# Side-chain swaps in a nanobody against myotubularin-related protein 9

The starting design was a nanobody modelled against myotubularin-related protein 9, with both its loops and its framework in contact. Numbering is sequential along each chain, without an antibody scheme.

Target: MEFAELIKTPRVDGVVLHRPFLPTVEGTLCLTGHHLILSSRQDNTEELWLLHSNIDSIEKRFVGSLGSIIVKCKDLRVIQLDIPGMDECLNIASSIEVKASAPDLHHDP

Starting nanobody: QVQLQESGGGLVQAGGSLRLSCAASGSTVSGNVLTWYRQAPGKQREWVATMSSSGRTAYASSVEGRFTLSRDNAKNTVYLQMNSLKPEDTAVYYCNLIVDSYEYWGQGTQVTVSS

Backbone model:
Amino acid sequence: MEFAELIKTPRVDGVVLHRPFLPTVEGTLCLTGHHLILSSRQDNTEELWLLHSNIDSIEKRFVGSLGSIIVKCKDLRVIQLDIPGMDECLNIASSIEVKASAPDLHHDP
Amino acid sequence: QVQLQESGGGLVQAGGSLRLSCAASGSTVSGNVLTWYRQAPGKQREWVATMSSSGRTAYASSVEGRFTLSRDNAKNTVYLQMNSLKPEDTAVYYCNLIVDSYEYWGQGTQVTVSS
Repeated sequence: MEFAELIKTPRVDGVVLHRPFLPTVEGTLCLTGHHLILSSRQDNTEELWLLHSNIDSIEKRFVGSLGSIIVKCKDLRVIQLDIPGMDECLNIASSIEVKASAPDLHHDP
Repeated sequence: QVQLQESGGGLVQAGGSLRLSCAASGSTVSGNVLTWYRQAPGKQREWVATMSSSGRTAYASSVEGRFTLSRDNAKNTVYLQMNSLKPEDTAVYYCNLIVDSYEYWGQGTQVTVSS
């Protein structure tokens, strides 16, 4: 049995999530084969669960060593992920682009 | 060195139940993301269910309502309870754990559901 799938940076700590009109959330971003998940260390904070197949496009922005990814979803949500480290941001953005463009006909919740 | 061992697979009649186990060593399942996948012969690997680092769960629509994830932190094990099994559930089931910057896989356990 061979697992040929390569995940270069499946987890990044210290990511800050921005959603319009909501407080920011700091947590750990994890990319599974099916979901982008942000889990906060703070009690009572909602986790973000975002299907890769629900991502329409992303935009990368950099200020110094801080990278930001603007994620535009097919259900019209727009979120921003601030990722500490340029290399980490680029790896995450590349991973999202690959997973979001994969032919995946099972759009589960 | 993180290792995952699946168990609990077997042959079962349609409508029956099985409980799969994914036991981890070298890292904890608590605080990490654990996912079950399955692969039937000649088909692509299919997502089944995920437990987030906080313990929240999500399921593929084909199994929701029939399959349930649970975790026993003392045994460092995640369970997949599979009820109302159908022949379409026949596959090798794999658990996957993401720890730090790496993804780990078990060897898989065969589930066969006969008519």

The binder's CDR2 gathered around the target's Trp49 and hydrogen-bonded to its Ser39 and Glu47. CDR1 reached the target's Arg11 and Cys30, while Ile98 of CDR3 covered Pro10, Cys30 and Thr32. The framework met the target's N-terminus and its Gly33 to His35 stretch. All structures and binding effects here came from a prediction model, not from laboratory tests.

## 1. Tyr59→Glu + Ser101→Leu

With Tyr59→Glu + Ser101→Leu introduced, binding was predicted to weaken. Tyr59 in CDR2 had no lasting target contact, and Ser101 in CDR3 only grazed the target around Pro10 and Arg11. The mutant could not be placed reliably, which those sparse contacts did not explain.

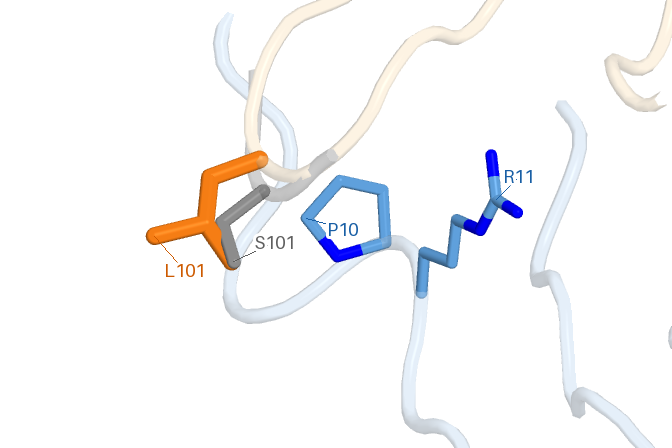
Ser101→Leu near Pro10 and Arg11, with the old side chain gray, the new one orange and target residues blue. The close-ups each come from a single predicted structure, whose polar contacts are dashed; some don't hold up in repeat predictions, and the text doesn't count them.

## 2. Ala58→Lys

Carrying Ala58→Lys, the binder was probably stronger in the model than the running best. Both residues in this CDR2 position lay against the target's Trp49, but lysine's long carbon chain may have covered the ring better. Although binder contacts from Ile98 to Cys30 and Glu103 to Ile7 dropped out, the swap was carried forward.

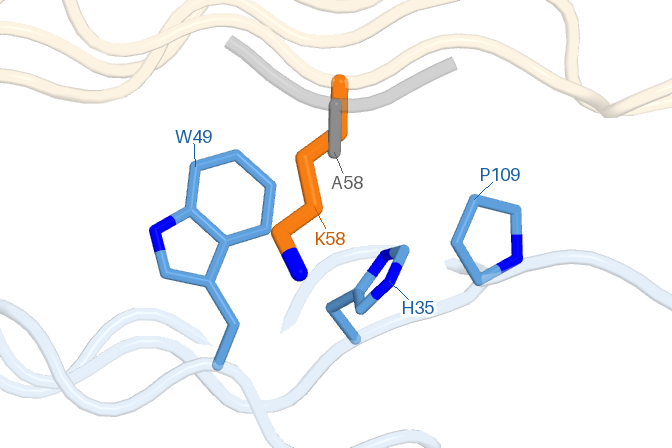
Ala58→Lys with the target's His35, Trp49 and Pro109.

## 3. Val33→Glu + Lys58→Tyr

In this model, Val33→Glu + Lys58→Tyr appeared to leave the binder much worse at binding. No dependable pose emerged. A charge replacing CDR1's Val33 against the target's Cys30, or a bulky ring beside its Trp49, could have been responsible.

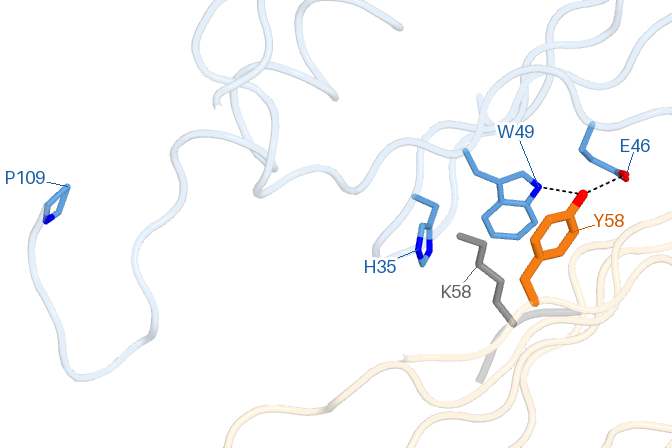
Lys58→Tyr with the target's His35, Glu46, Trp49 and Pro109.

## 4. Val33→Thr + Ser54→Arg

The prediction for Val33→Thr + Ser54→Arg read as affinity-enhancing. Threonine, shaped like valine, kept the contact with the target's Cys30. In CDR2, Arg54 traded serine's hydrogen bond to Glu47 for one to the target's Ser40 backbone, and lay along Ser40 and Glu47. Its reach may have helped, though neither swap was isolated. Both joined the running best.

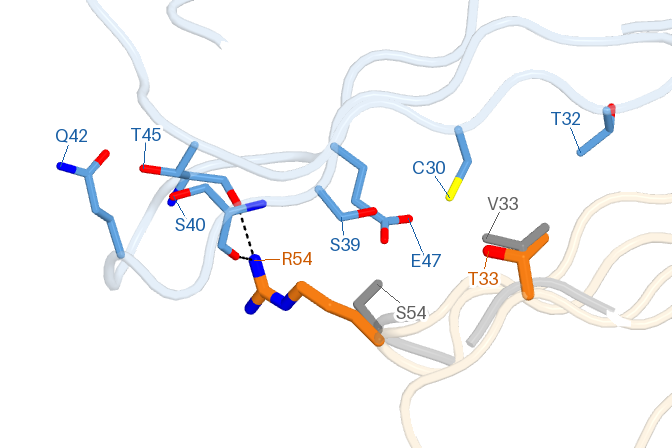
Val33→Thr + Ser54→Arg with the target's Cys30, Ser40 and Glu47.

## 5. Ile98→Asn

Once Ile98→Asn went in, modelled binding weakened. Asparagine kept the target's Cys30 but let go of Pro10 and Thr32, and the binder's Asn32 lost its hydrogen bond to Arg11. New CDR3 contacts, including a salt bridge from Asp100 to the target's Arg11, apparently could not replace the hydrophobic cover.

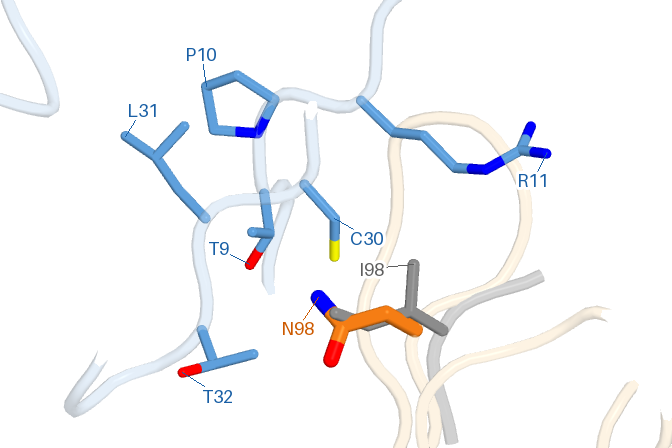
Ile98→Asn with the target's Pro10, Cys30 and Thr32.

## 6. Ser53→Lys + Ile98→Pro

With Ser53→Lys + Ile98→Pro, the binder was expected to be weaker than the running best. Lys53 in CDR2 gained a hydrogen bond to the target's Thr28 but brought positive charge near its Arg11. Pro98 held Pro10 and Cys30 while losing Thr32. Repulsion or reduced packing could each have contributed.

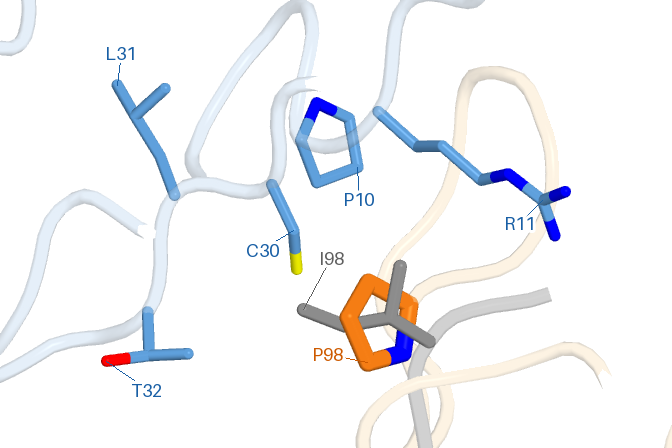
Ile98→Pro with the target's Pro10, Cys30 and Thr32.

## 7. Thr50→Asn

Thr50→Asn appeared to leave the modelled binder far worse at binding. Thr50 in CDR2 had rested against the target's Trp49, and the mutant found no convincing placement. A more polar side chain without threonine's methyl group probably suited that ring poorly.

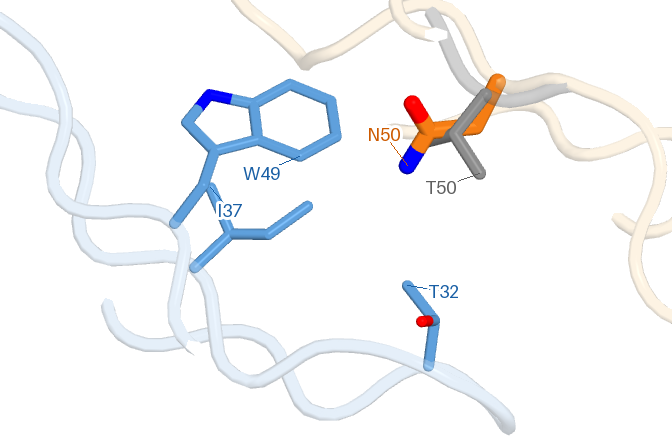
Thr50→Asn laid onto the earlier pose, with the target's Thr32, Ile37 and Trp49.

## 8. Ser52→Thr + Ile98→Asn

Ser52→Thr + Ile98→Asn was computed to be strongly affinity-reducing. The pose became uncertain, which had not happened with Asn98 alone. Ser52 in CDR2 had hydrogen-bonded to the target's Glu47 while touching Trp49, so there may have been no room for an extra methyl.

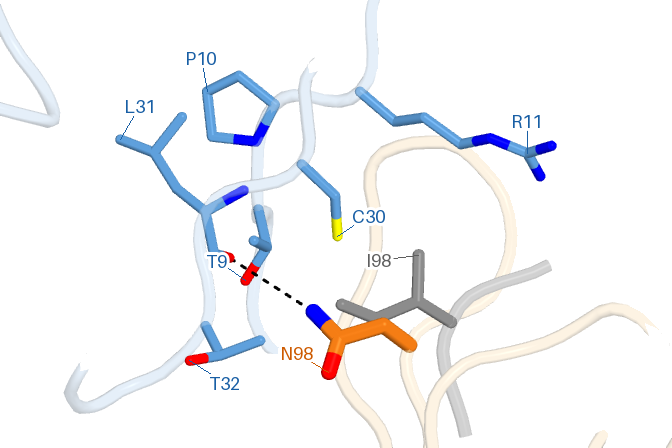
Ile98→Asn with the target's Pro10, Cys30 and Thr32.

## 9. Arg54→Ser + Lys58→Val

When Arg54→Ser + Lys58→Val was introduced, predicted binding fell sharply. Ser54 regained its hydrogen bond to the target's Glu47 but gave up Ser40. Val58 still touched Trp49, while the binder's Ser61 lost its bond to Asp108. Shortening both side chains plausibly loosened CDR2's grip.

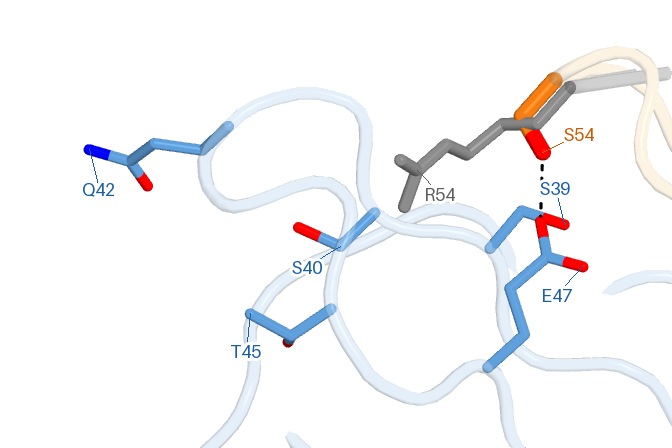
Arg54→Ser with the target's Ser39, Ser40 and Glu47.

## 10. Thr50→Ile

Carrying Thr50→Ile, the binder was likely weaker than the running best, by prediction. Isoleucine kept the target's Trp49 and added Thr32 and His35, but framework Trp47 lost the target's Asp108. The extra bulk may have nudged the framework away. Together with Asn50, this suggested that size and polarity both mattered.

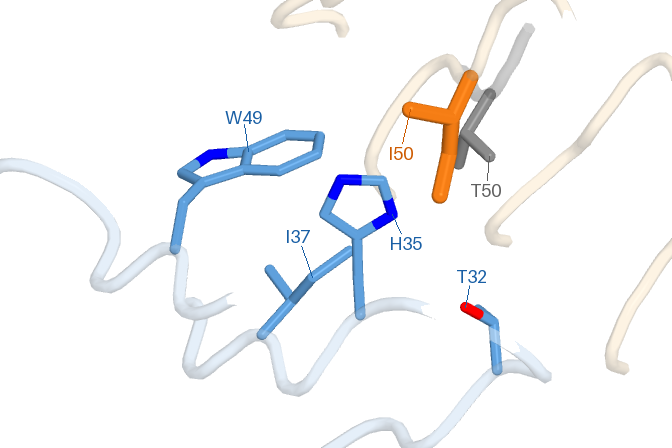
Thr50→Ile with the target's Thr32, His35 and Trp49.

## 11. Arg56→Tyr + Ile98→Lys

In the model, Arg56→Tyr + Ile98→Lys left the binder much poorer at binding. Its position on the target was unresolved. The pair removed a CDR2 arginine lying against the target's Glu47 and put a charge where isoleucine had covered Pro10 and Cys30, and either could have hurt.

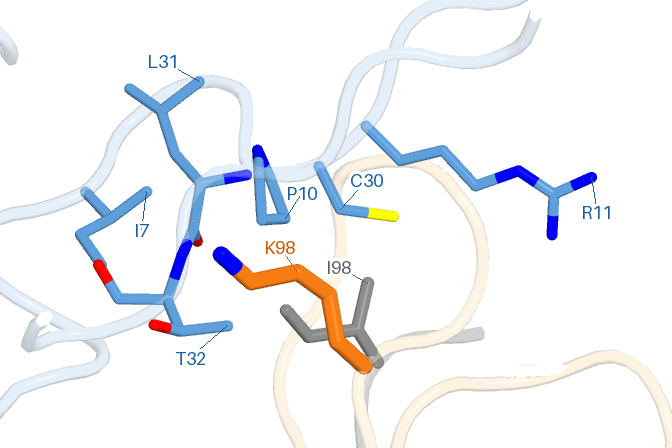
Ile98→Lys laid onto the earlier pose, with the target's Pro10, Arg11 and Cys30.

## 12. Lys58→Ser + Ile98→Ser

The computed verdict on Lys58→Ser + Ile98→Ser was a large loss of affinity. No trustworthy pose remained. Small polar serines presumably offered too little surface to the target's Trp49 and its Pro10, Cys30 and Thr32 patch.

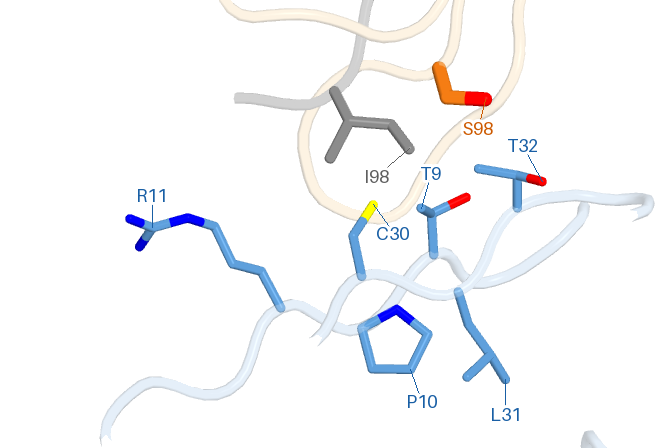
Ile98→Ser with the target's Pro10, Cys30 and Thr32.

## 13. Ser53→Thr

With Ser53→Thr in place, binding was predicted to stay about the same. Serine had only brushed the target's Ser39 in the running best, whereas threonine hydrogen-bonded to it. The binder's Gly31 and Arg54 also gained hydrogen bonds, but these brought no clear benefit, and Ser53 stayed.

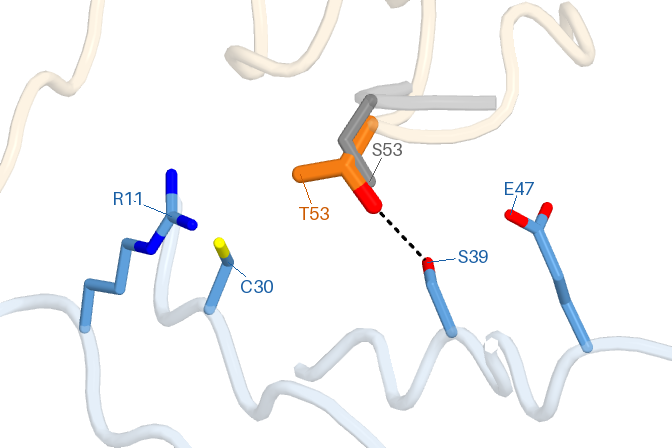
Ser53→Thr with the target's Arg11, Ser39 and Glu47.

## 14. Ile98→Tyr + Glu103→Phe

Bearing Ile98→Tyr + Glu103→Phe, the binder was probably far weaker in the model than the running best. Both original CDR3 residues had touched the target's Pro10, with Glu103 also against Ile7. The mutant had no settled pose, perhaps because two aromatic rings crowded this spot.

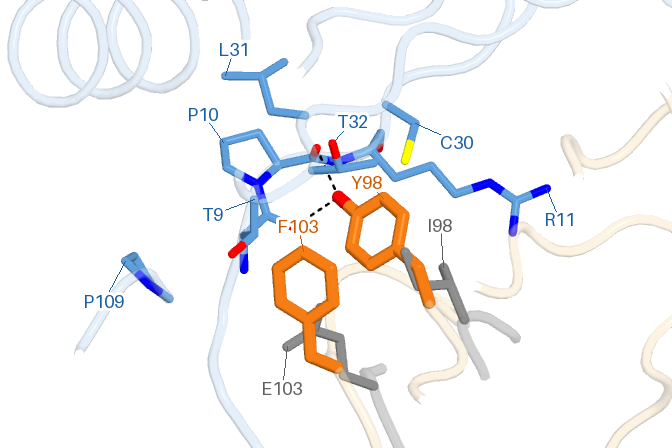
Ile98→Tyr + Glu103→Phe with the target's Pro10, Cys30 and Thr32.

## 15. Thr33→Val + Lys58→Pro

Thr33→Val + Lys58→Pro appeared to make modelled binding much worse. The binder could not be positioned with confidence. Valine had sat against the target's Cys30 in earlier designs, so suspicion fell on proline, which removed lysine's reach over Trp49 and could have distorted the backbone.

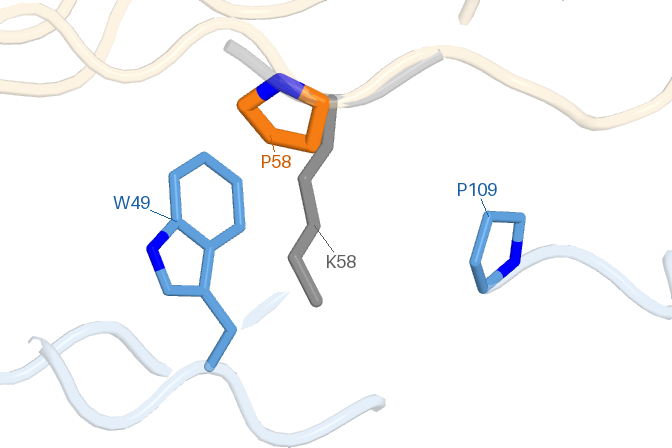
Lys58→Pro laid onto the earlier pose, with the target's Trp49 and Pro109.

## 16. Tyr102→Phe

Tyr102→Phe came out as affinity-neutral in the prediction. Either ring at this CDR3 position merely skimmed the target's Pro10, so the hydroxyl seemed to contribute little. The running best was unchanged.

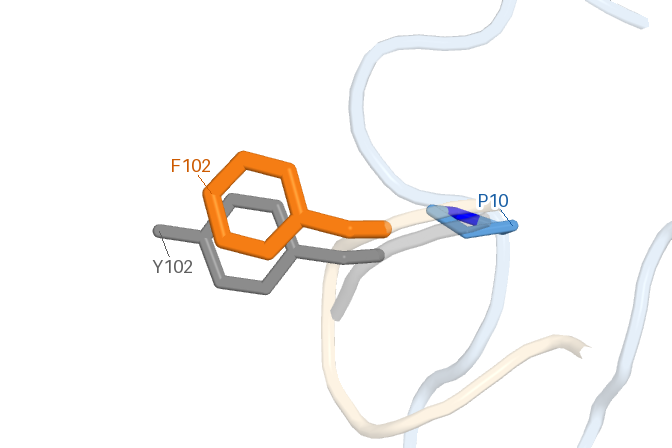
Tyr102→Phe with the target's Pro10.

## 17. Ile98→Asn + Ser101→Gly

After Ile98→Asn + Ser101→Gly, binding was expected to weaken greatly. Unlike Asn98 alone, this mutant had no reliable placement. Ser101 had hardly touched the target, so glycine may have acted by making CDR3 too flexible.

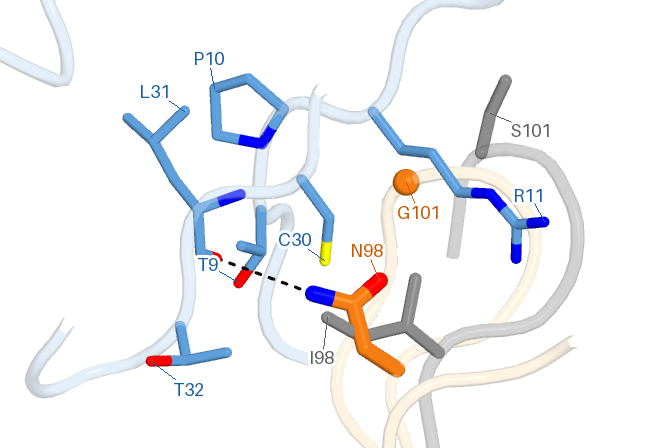
Ile98→Asn + Ser101→Gly with the target's Pro10, Arg11 and Cys30.

## 18. Thr50→Ile + Ser101→Gly

Carrying Thr50→Ile + Ser101→Gly, the binder was predicted to be much weaker than the running best. Ile50 alone had held a pose against the target's Trp49, but this pair did not. Glycine had again deepened a loss, consistent with Ser101 supporting the loop's shape.

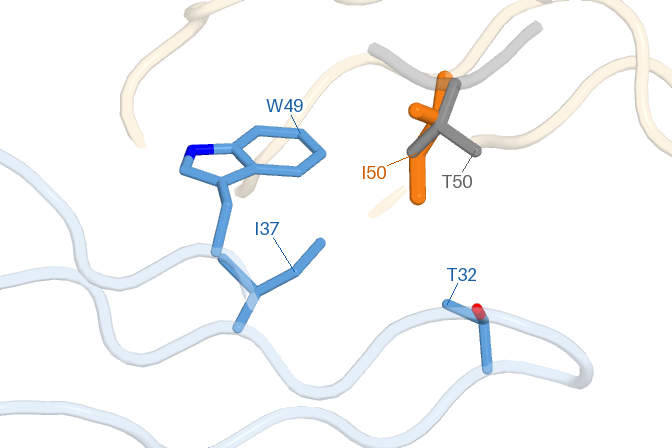
Thr50→Ile with the target's Thr32, Ile37 and Trp49.

## 19. Arg56→Asn + Tyr102→Ser

In this model, Arg56→Asn + Tyr102→Ser appeared to leave the binder better at binding. Asn56 hydrogen-bonded to the target's Glu47, which arginine had only leaned against, while Ser102 stayed marginal to Pro10. The binder's Ser61 and Glu103 gained hydrogen bonds to the backbone of His106 and Ile7, respectively, though Glu103 left Pro10. The credit could not be divided, and both swaps were kept.

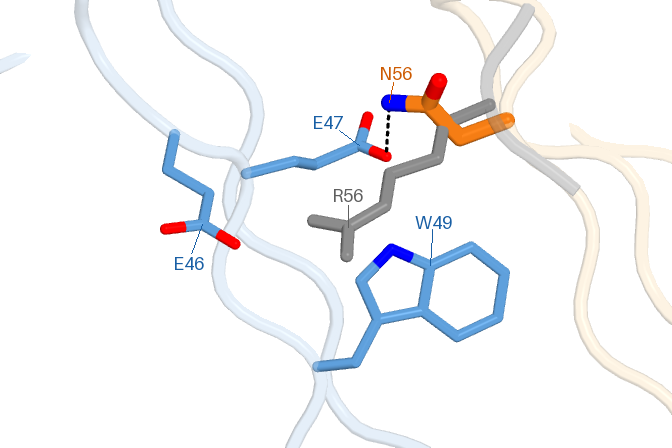
Arg56→Asn with the target's Glu46, Glu47 and Trp49.

## What this target wanted from a binder

The best design overall carried Val33→Thr + Ser54→Arg + Arg56→Asn + Ala58→Lys + Tyr102→Ser. It was predicted to bind far better than the start, with a confidently modelled interface.

Final nanobody: QVQLQESGGGLVQAGGSLRLSCAASGSTVSGNTLTWYRQAPGKQREWVATMSSRGNTKYASSVEGRFTLSRDNAKNTVYLQMNSLKPEDTAVYYCNLIVDSSEYWGQGTQVTVSS

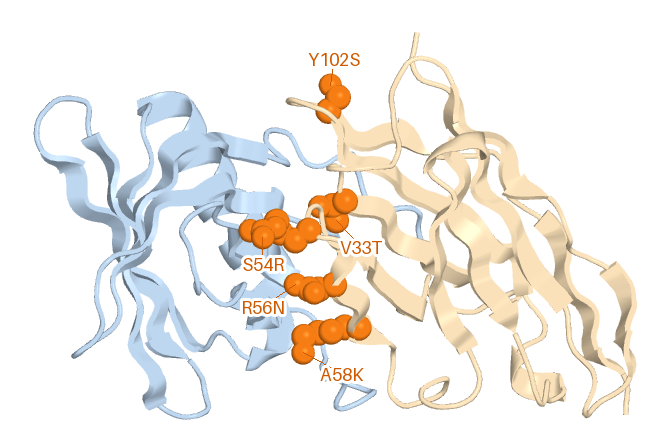
The final complex, with the target pale blue, the binder pale orange and side chains that differ from the start as orange spheres.

The predictions favored a closely fitted CDR2. The target's Trp49 was best served by compact Thr50 and Ser52 and the long chain of Lys58. Its polar Ser39, Ser40 and Glu47 suited hydrogen bonds from the binder's Ser52, Ser53, Arg54 and Asn56.

In CDR3, they favored branched, hydrophobic Ile98 over the target's Pro10 and Thr32. The binder's Asp100 paired with Arg11, and its Glu103 lay along Leu6 and Ile7, while position 102 needed no ring. Framework Tyr37, Trp47 and Ser61, never varied, held the target's Gly33 to His35, His106 and Asp108.

The predictions argued against asparagine or isoleucine at binder position 50, a polar residue at 98, and extra bulk at 52 or glycine at 101 in already weakened mutants. Charge at 33 or 53 and replacing Lys58 also looked risky, though only in paired swaps. Extra contacts alone did not reliably signal better predicted binding.